Side-chain changes in a nanobody modelled against SpoVG

The target is the putative septation protein SpoVG, or possibly one domain of it, and the binder is a 121-residue nanobody (VHH).

Target sequence: MDITDIRIKKVESKNSGSKLLAYVAVTFDNCLVLHNIRVIKGQKGVFIAMPNRRTRVGEYKDIVHPISQDFRKTLQTSIFKEYVRENPADLELELDF

Starting nanobody sequence: QVQLVESGGGLVQAGGSLRLSCAASGFDVSEFMTRWYRQAPGKEREWVAAILGEDGETYYADSVKGRFTISRDNAKNTVYLQMNSLKPEDTAVYYCNVLLVNEGLYLVSYWGQGTQVTVSA

Backbone model:
């Protein structure tokens, strides 16, 4: 299963205090697109969240996710590479070494 | 262990040139995006240039386009910033930065210690 396109829509709002950086759409094998992948700035760094839905009890459940560790790494690495290619100045993370 | 060590800073007259080096260890500069930032006294740190890992594509801040060139030597695992036509406004501490994916699949950044560049009028 090959990633054949990645489209990133950056979130520009700072007024919400949101840690959401972007929405991502990934196309697989030129035949299937996965929408609403999110790039999120967390306490441990930036991570990828899969599309989800709200359950009756108010919890969030992923509607799609990678089931192999190798594919999970490939998916997340591919999205990160495209994000930084489009936003080379972005992600001014914690500077304490 | 990720480590970035900058060198090549110094004092130079306006119109002069310097080449900064960022020696990297603990990762391959050919796999990850490496960036240069700078910080002048009393100012916020600003992005200067970037080189992408796989493709080697380069990007520059408008203030340095045409004067600065980012490059790398994969065999030496080192990234360079060639600075030409230097101006007093380029006076700053220059920092090397890398964005890596860690074991938890988080994208995080690492910084070098910085090297001082001073451009006299």
């Amino acid at each position: 299963m090959d990633i054949t396109d990645i489209r990133i829509k950056k979130v520009e709002s700072k007024n919400s205090g949101s840690k959401l950086l972007a929405y991502v759409a990934v196309t697989f094998d030129n035949c299937l697109v996965l929408h609403n992948i999110r790039v999120i700035k967390g306490q441990k760094g930036v991570f990828i969240a899969m599309p989800n839905r709200r359950t009756r009890v108010g919890e969030y459940k992923d509607i799609v996710h990678p089931i192999s560790q190798d594919f999970r790494k490939t998916l997340q690495t591919s999205i990160f590479k495209e994000y930084v290619r489009e936003n080379p100045a972005d992600l001014e993370l914690e500077l304490d070494f | 262990q990720v480590q970035l060590v900058e060198s090549g800073g110094g004092l130079v007259q306006a119109g002069g040139s310097l080449r900064l080096s960022c020696a990297a260890s603990g990762f391959d500069v050919s796999e990850f995006m490496t960036r240069w930032y700078r910080q002048a006294p009393g100012k916020e740190r600003e992005w200067v240039a970037a080189i992408l890992g796989e493709d080697g594509e380069t990007y520059y801040a408008d203030s340095v386009k045409g004067r600065f060139t980012i490059s790398r030597d994969n065999a030496k695992n080192t990234v360079y910033l060639q600075m030409n036509s230097l101006k007093p406004e380029d006076t700053a501490v220059y920092y090397c930065n890398v964005l890596l994916v860690n074991e938890g699949l988080y994208l995080v950044s690492y910084w070098g210690q910085g090297t001082q560049v001073t451009v006299s009028a």

The site comprises a helical stretch of the target from R72 to R85, a strand bearing V46 and F47 with the loop before it, and the segment from P88 onward. The nanobody's CDR3 meets the strand and helix, while CDR1, CDR2 and framework residues gather around target P88. Numbering is sequential along each chain and follows no antibody scheme.

All structures and outcomes are computed: a score for the predicted interface decides each comparison, and nothing is measured. Each candidate carries changes to the reference, meaning the best design so far, which is initially the starting nanobody.

1. R35K/Y106H is level with the reference by the score, and neither change is kept. In CDR1, R35 hydrogen-bonds to the backbone of target P88 and D90, whereas K35 only grazes P88. In CDR3, H106 retains the tyrosine's packing against target K44, G45 and F47 and adds V46. The hydrogen bonds thus appear dispensable in this pairing, although a loss at one position could mask a gain at the other.

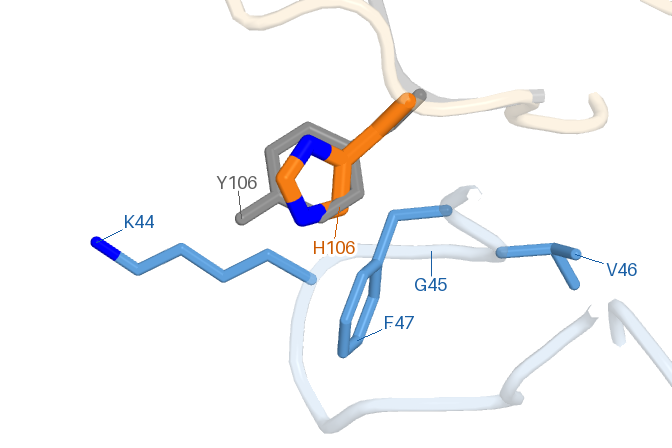
Y106H beside target K44, G45, V46 and F47, with the old side chain gray, the new one orange and target residues blue. These views use one predicted model apiece and draw its polar contacts as dashes; a bond that most other predictions lack is treated as absent in the text.

2. With R35D/L99Y, the modelled interaction gets much weaker, and no reliable arrangement of the complex emerges. Aspartate is short and negative, poorly suited to replace arginine's hydrogen bonds to the target backbone. In CDR3, tyrosine adds bulk and a hydroxyl where L99 rests against target V84 and L91. Either change could be responsible.

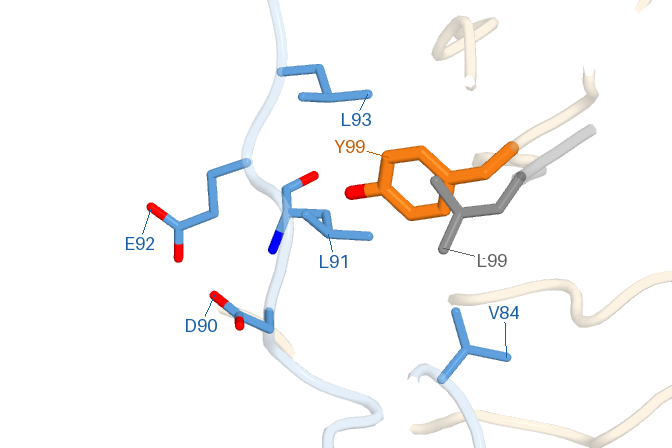
L99Y, laid onto the reference pose, with target V84, D90, L91, E92 and L93.

3. R35F/L105D is inferior by the score. F35 exchanges the backbone hydrogen bonds for packing on target V84 and L91. In CDR3, L105 lies along target R72, K73 and Q76, but D105 engages only Q76, with a hydrogen bond, and forms no salt bridge to either basic neighbour. Elsewhere, binder M33 gains target F80 and K81, and the salt bridge to K81 passes from binder E54 to E57. The new contacts seem not to repay those lost.

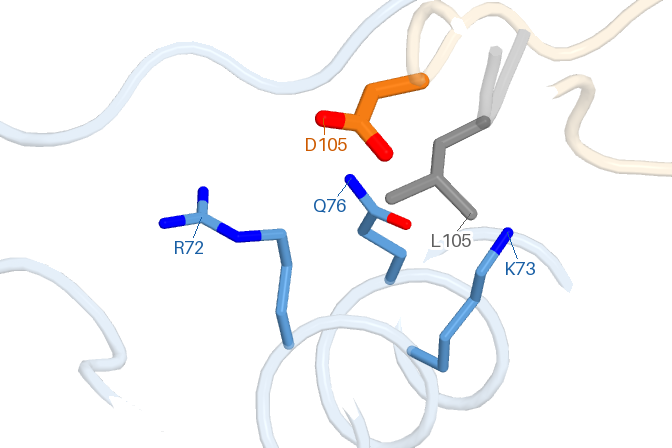
L105D with target R72, K73 and Q76.

4. L105F/L107N makes the modelled interaction much weaker, leaving the nanobody's placement uncertain. In the reference, L107 of CDR3 packs against target F80 while its main chain hydrogen-bonds to that of target V46. Asparagine puts a polar amide at this hydrophobic contact, and F105 puts a rigid ring against the helix. Their effects are not separated here.

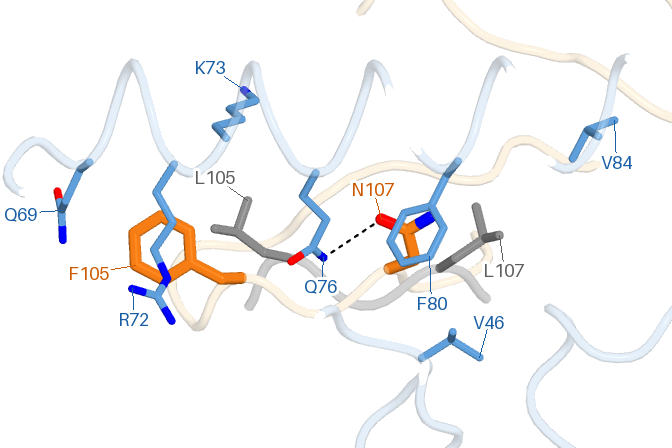
L105F/L107N with target V46, Q69, R72, K73, Q76, F80 and V84.

5. L107K alone is far inferior by the score, and the complex is no longer predicted with confidence. Lysine can make the same main-chain hydrogen bond to target V46, so the side chain is the likely cause: a charge replaces the branched hydrocarbon against target F80. A need for nonpolar packing here would also account for candidate 4.

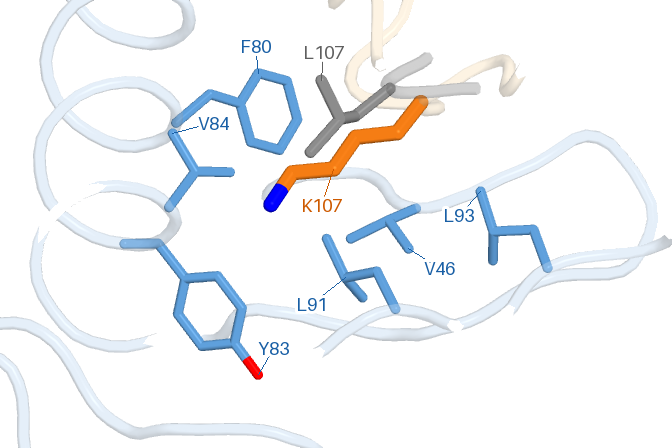
L107K, laid onto the reference pose, with target V46, F80, Y83, V84, L91 and L93.

6. For L52T/L105Y, the modelled interaction is essentially unchanged, and the reference stands. The shorter T52 in CDR2 gives up the leucine's contact with target R85. Y105 covers target R72, K73 and Q76 as leucine does, plausibly lying along their aliphatic portions. A ring can therefore fit here, which points further toward L107N as the difficulty in candidate 4.

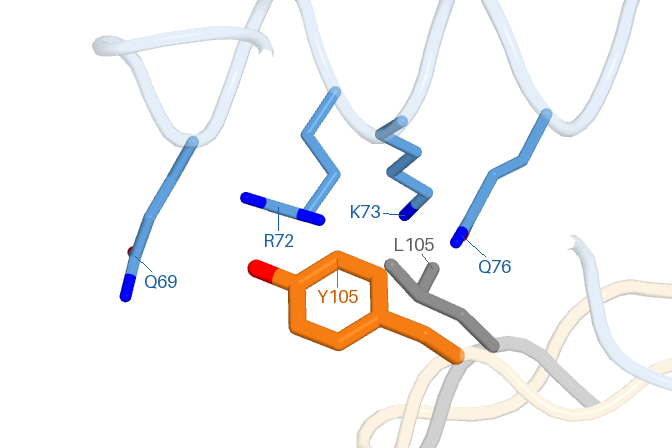
L105Y with target Q69, R72, K73 and Q76.

7. T58L/Y106R is superior by the score and becomes the reference. Position 58 in CDR2 has no persistent target contact with either side chain. R106 packs against target G45 and F47, without the tyrosine's contact to K44, and binder S109 gains a hydrogen bond to the backbone of target L93. A flexible arginine may let CDR3 settle more favorably, but neither change is isolated, and both are carried forward.

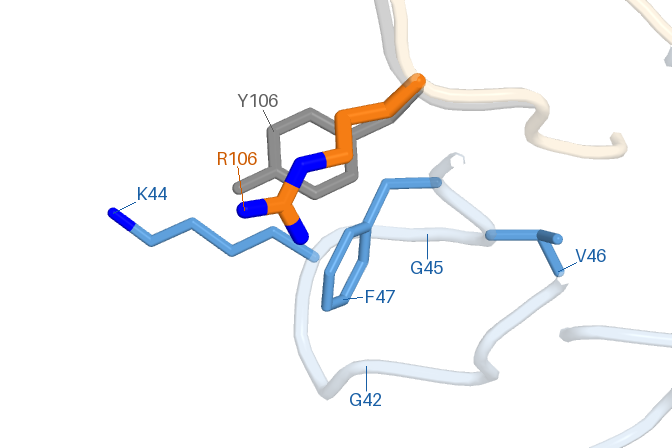
Y106R with target G42, K44, G45, V46 and F47.

8. Under L52K/Y110P, the modelled interaction becomes far weaker, with no dependable binding geometry. Lysine brings a positive charge to where L52 meets target R85, inviting repulsion. Proline removes the ring that CDR3 residue Y110 rests on target F97, and it also constrains the backbone. Both explanations are plausible.

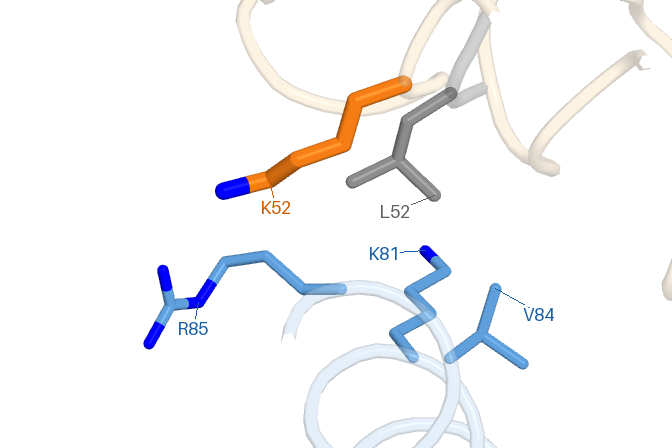
L52K with target K81, V84 and R85.

9. The score places R35H/E57D far below the reference. H35 only brushes target P88 and lacks arginine's backbone hydrogen bonds. In CDR2, D57 forms a salt bridge with target R85, which E57 scarcely reaches. However, binder Y37 and S109 lose their hydrogen bonds to the backbone of target A89 and L93, respectively, and binder D55 loses a salt bridge to target K81. One new ion pair apparently cannot offset this wider loosening.

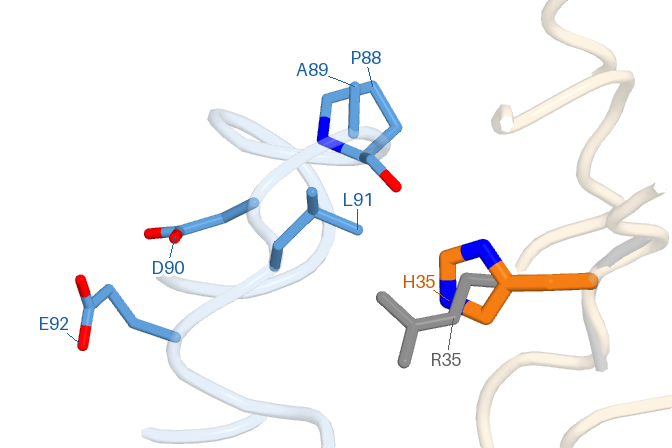
R35H with target P88, A89, D90, L91 and E92.

10. L105T/Y110M greatly weakens the modelled interaction, and the prediction settles on no credible complex. Threonine probably spans less of target R72, K73 and Q76 than leucine or tyrosine does, while methionine removes the aromatic contact with target F97. This candidate shares the loss of Y110 with candidate 8, but each carries another change.

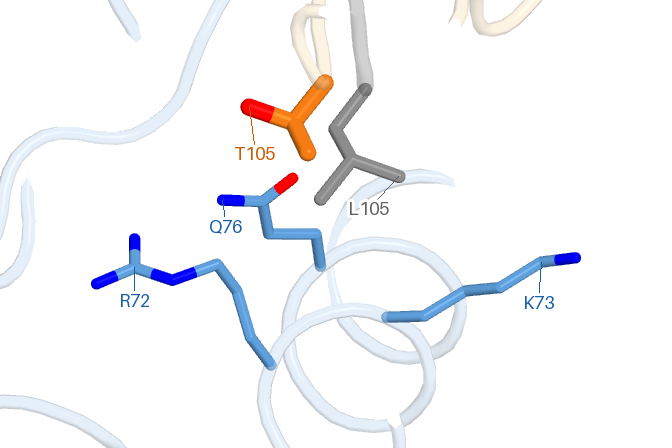
L105T with target R72, K73 and Q76.

11. V101P/S109A is markedly inferior by the score, and its docking is unresolved. V101 in CDR3 packs on target F80, and proline there removes a backbone NH and may distort the loop. Alanine lacks the hydroxyl with which S109 can bond to the backbone of target L93. The two effects cannot be told apart.

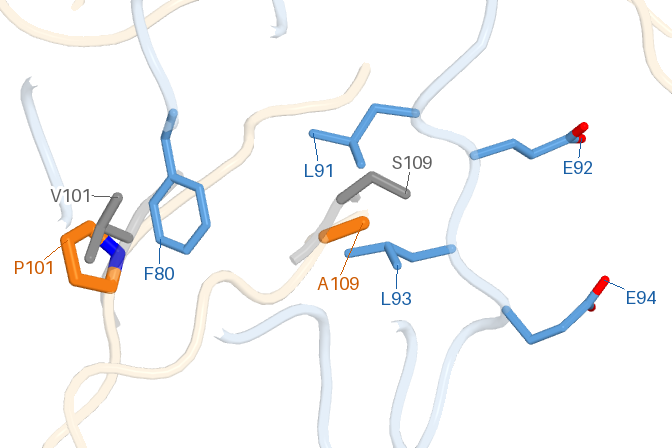
V101P/S109A with target F80, L91, E92, L93 and E94.

12. The modelled interaction is much weaker for Y59E/V108F. In CDR2, the ring of Y59 lies against target P88, while E59 loses that contact and merely skims R85. In CDR3, F108 packs on target K44 and G45, which valine hardly reaches, and binder L107 adds packing on target V46. Binder S109, though, loses its bond to target L93. Uncovering the proline or shifting CDR3 could outweigh the added packing.

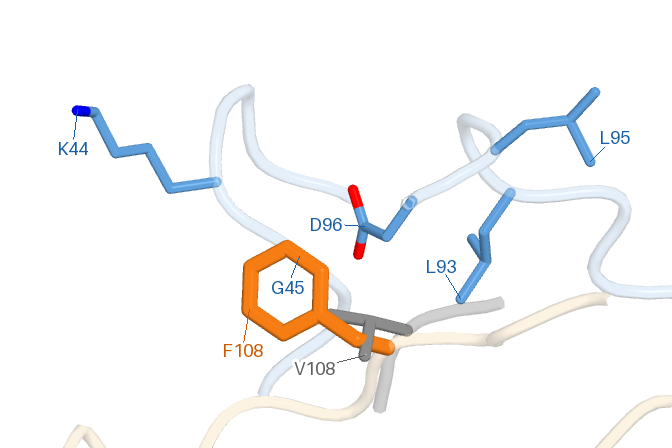
V108F with target K44, G45, L93, L95 and D96.

13. R106Y/S109R proves far inferior by the score, yielding no trustworthy model of the complex. Position 106, beside target G45 and F47, returns to a tyrosine that the starting design accommodates. Suspicion therefore falls mainly on S109R, which puts a long, charged side chain where a small serine bonds to the backbone of target L93.

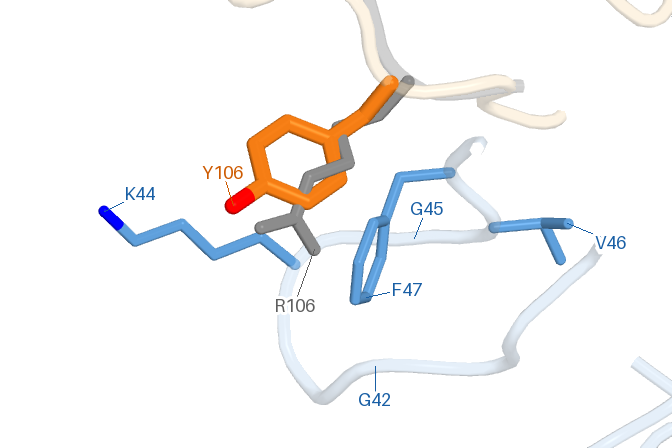
R106Y with target G42, K44, G45, V46 and F47.

14. With L107F/V108I, the modelled interaction weakens sharply and the nanobody's position becomes indeterminate. Both changes stay hydrophobic but add volume, at the contact with target F80 and at a position lightly touching target K44, G45 and L95. Crowding could disturb the main-chain pairing with target V46, suggesting that shape matters here as well as hydrophobicity.

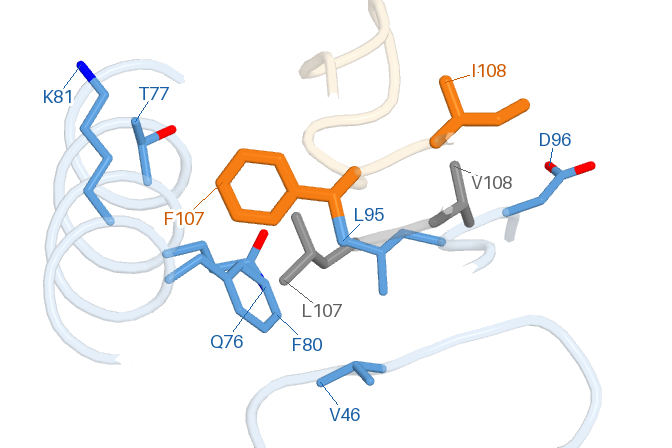
L107F/V108I with target V46, Q76, T77, F80, K81, L95 and D96.

15. D28L is inferior by the score. Neither aspartate nor leucine at this CDR1 position makes a lasting contact with the target, so the contacts do not explain the result. An indirect effect on loop shape or overall charge is possible.

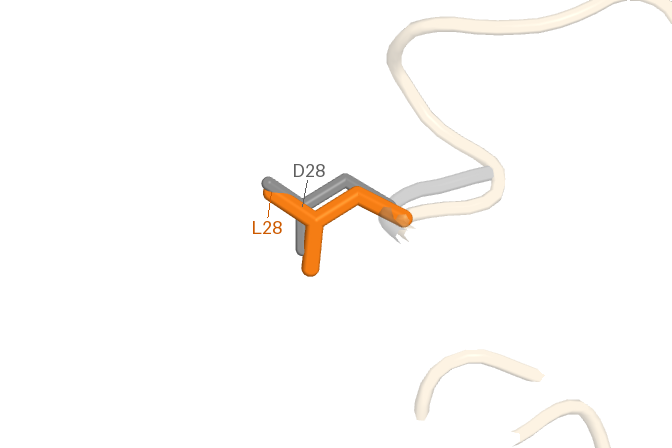
D28L, with no target residue close enough to be drawn.

16. L99D leaves the modelled interaction far weaker, and no well-defined complex is predicted. In the reference, L99 packs against target V84. A carboxylate on this nonpolar surface would probably shed water without gaining a partner. With candidate 2, this suggests a preference for an aliphatic side chain, although only aspartate is tested alone.

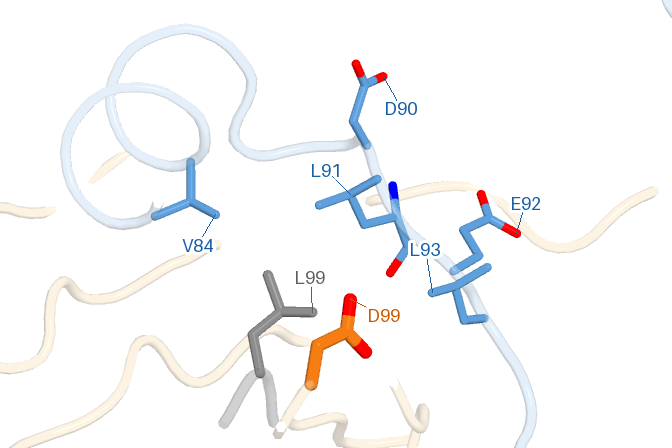
L99D, laid onto the reference pose, with target V84, D90, L91, E92 and L93.

17. V101I is superior by the score and is adopted as the reference. Isoleucine keeps valine's contact with target F80 and extends to T77. Binder L52 gains target V84, binder L99 shifts from V84 to L91, and binder D55 loses its salt bridge to target K81. The extra carbon probably fills space against the helix while preserving the branched shape that proline lacks.

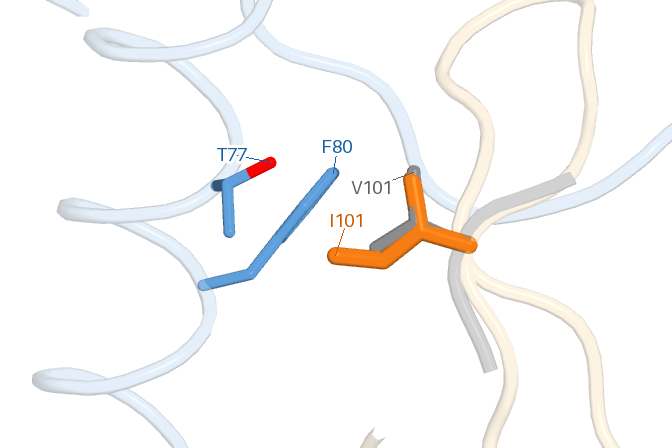
V101I with target T77 and F80.

The best design overall is candidate 17, which carries T58L/V101I/Y106R. It is far superior to the starting nanobody by the score, and its interface is predicted with confidence.

Final nanobody sequence: QVQLVESGGGLVQAGGSLRLSCAASGFDVSEFMTRWYRQAPGKEREWVAAILGEDGELYYADSVKGRFTISRDNAKNTVYLQMNSLKPEDTAVYYCNVLLINEGLRLVSYWGQGTQVTVSA

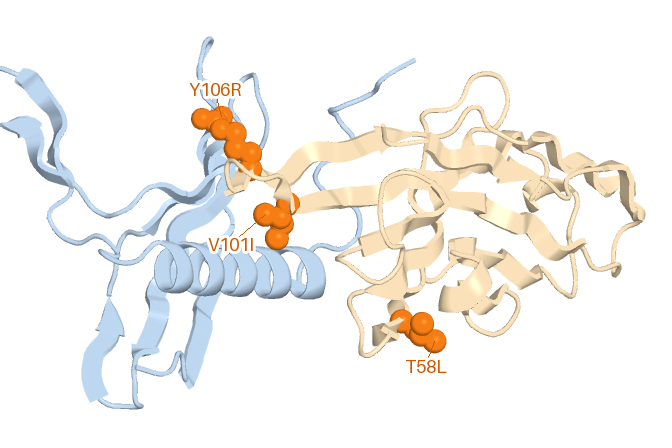
The whole final complex, with the target pale blue, the binder pale orange and the side chains of T58L, V101I and Y106R as orange spheres.

Against this target, the predictions favor well-fitted aliphatic side chains on the patch formed by target T77, F80, V84 and L91. Single changes give the clearest evidence: isoleucine over valine at binder position 101, and leucine over a charged residue at 99 and 107. Binder L107 also pairs its main chain with target V46, and F32 and M33 extend the nonpolar cover of the helix.

Around target P88, the favored arrangement keeps the rings of binder W47 and Y59, with R35 and Y37 hydrogen-bonding to the target backbone. Lysine is the only replacement for R35 seen without a loss. Leucine or tyrosine at binder 105 suits target R72, K73 and Q76, and arginine at 106, supported only together with L58, suits target G45 and F47.

The predictions disfavor charge on the hydrophobic patch and, less certainly because the changes come in pairs, proline in CDR3, extra bulk at binder 107 to 109, short polar residues at 105 and replacement of Y110. Binder D28 is best retained despite its lack of contacts. Salt bridges to the helix appear secondary to packing, since one is gained in a much poorer candidate and another is lost in the best.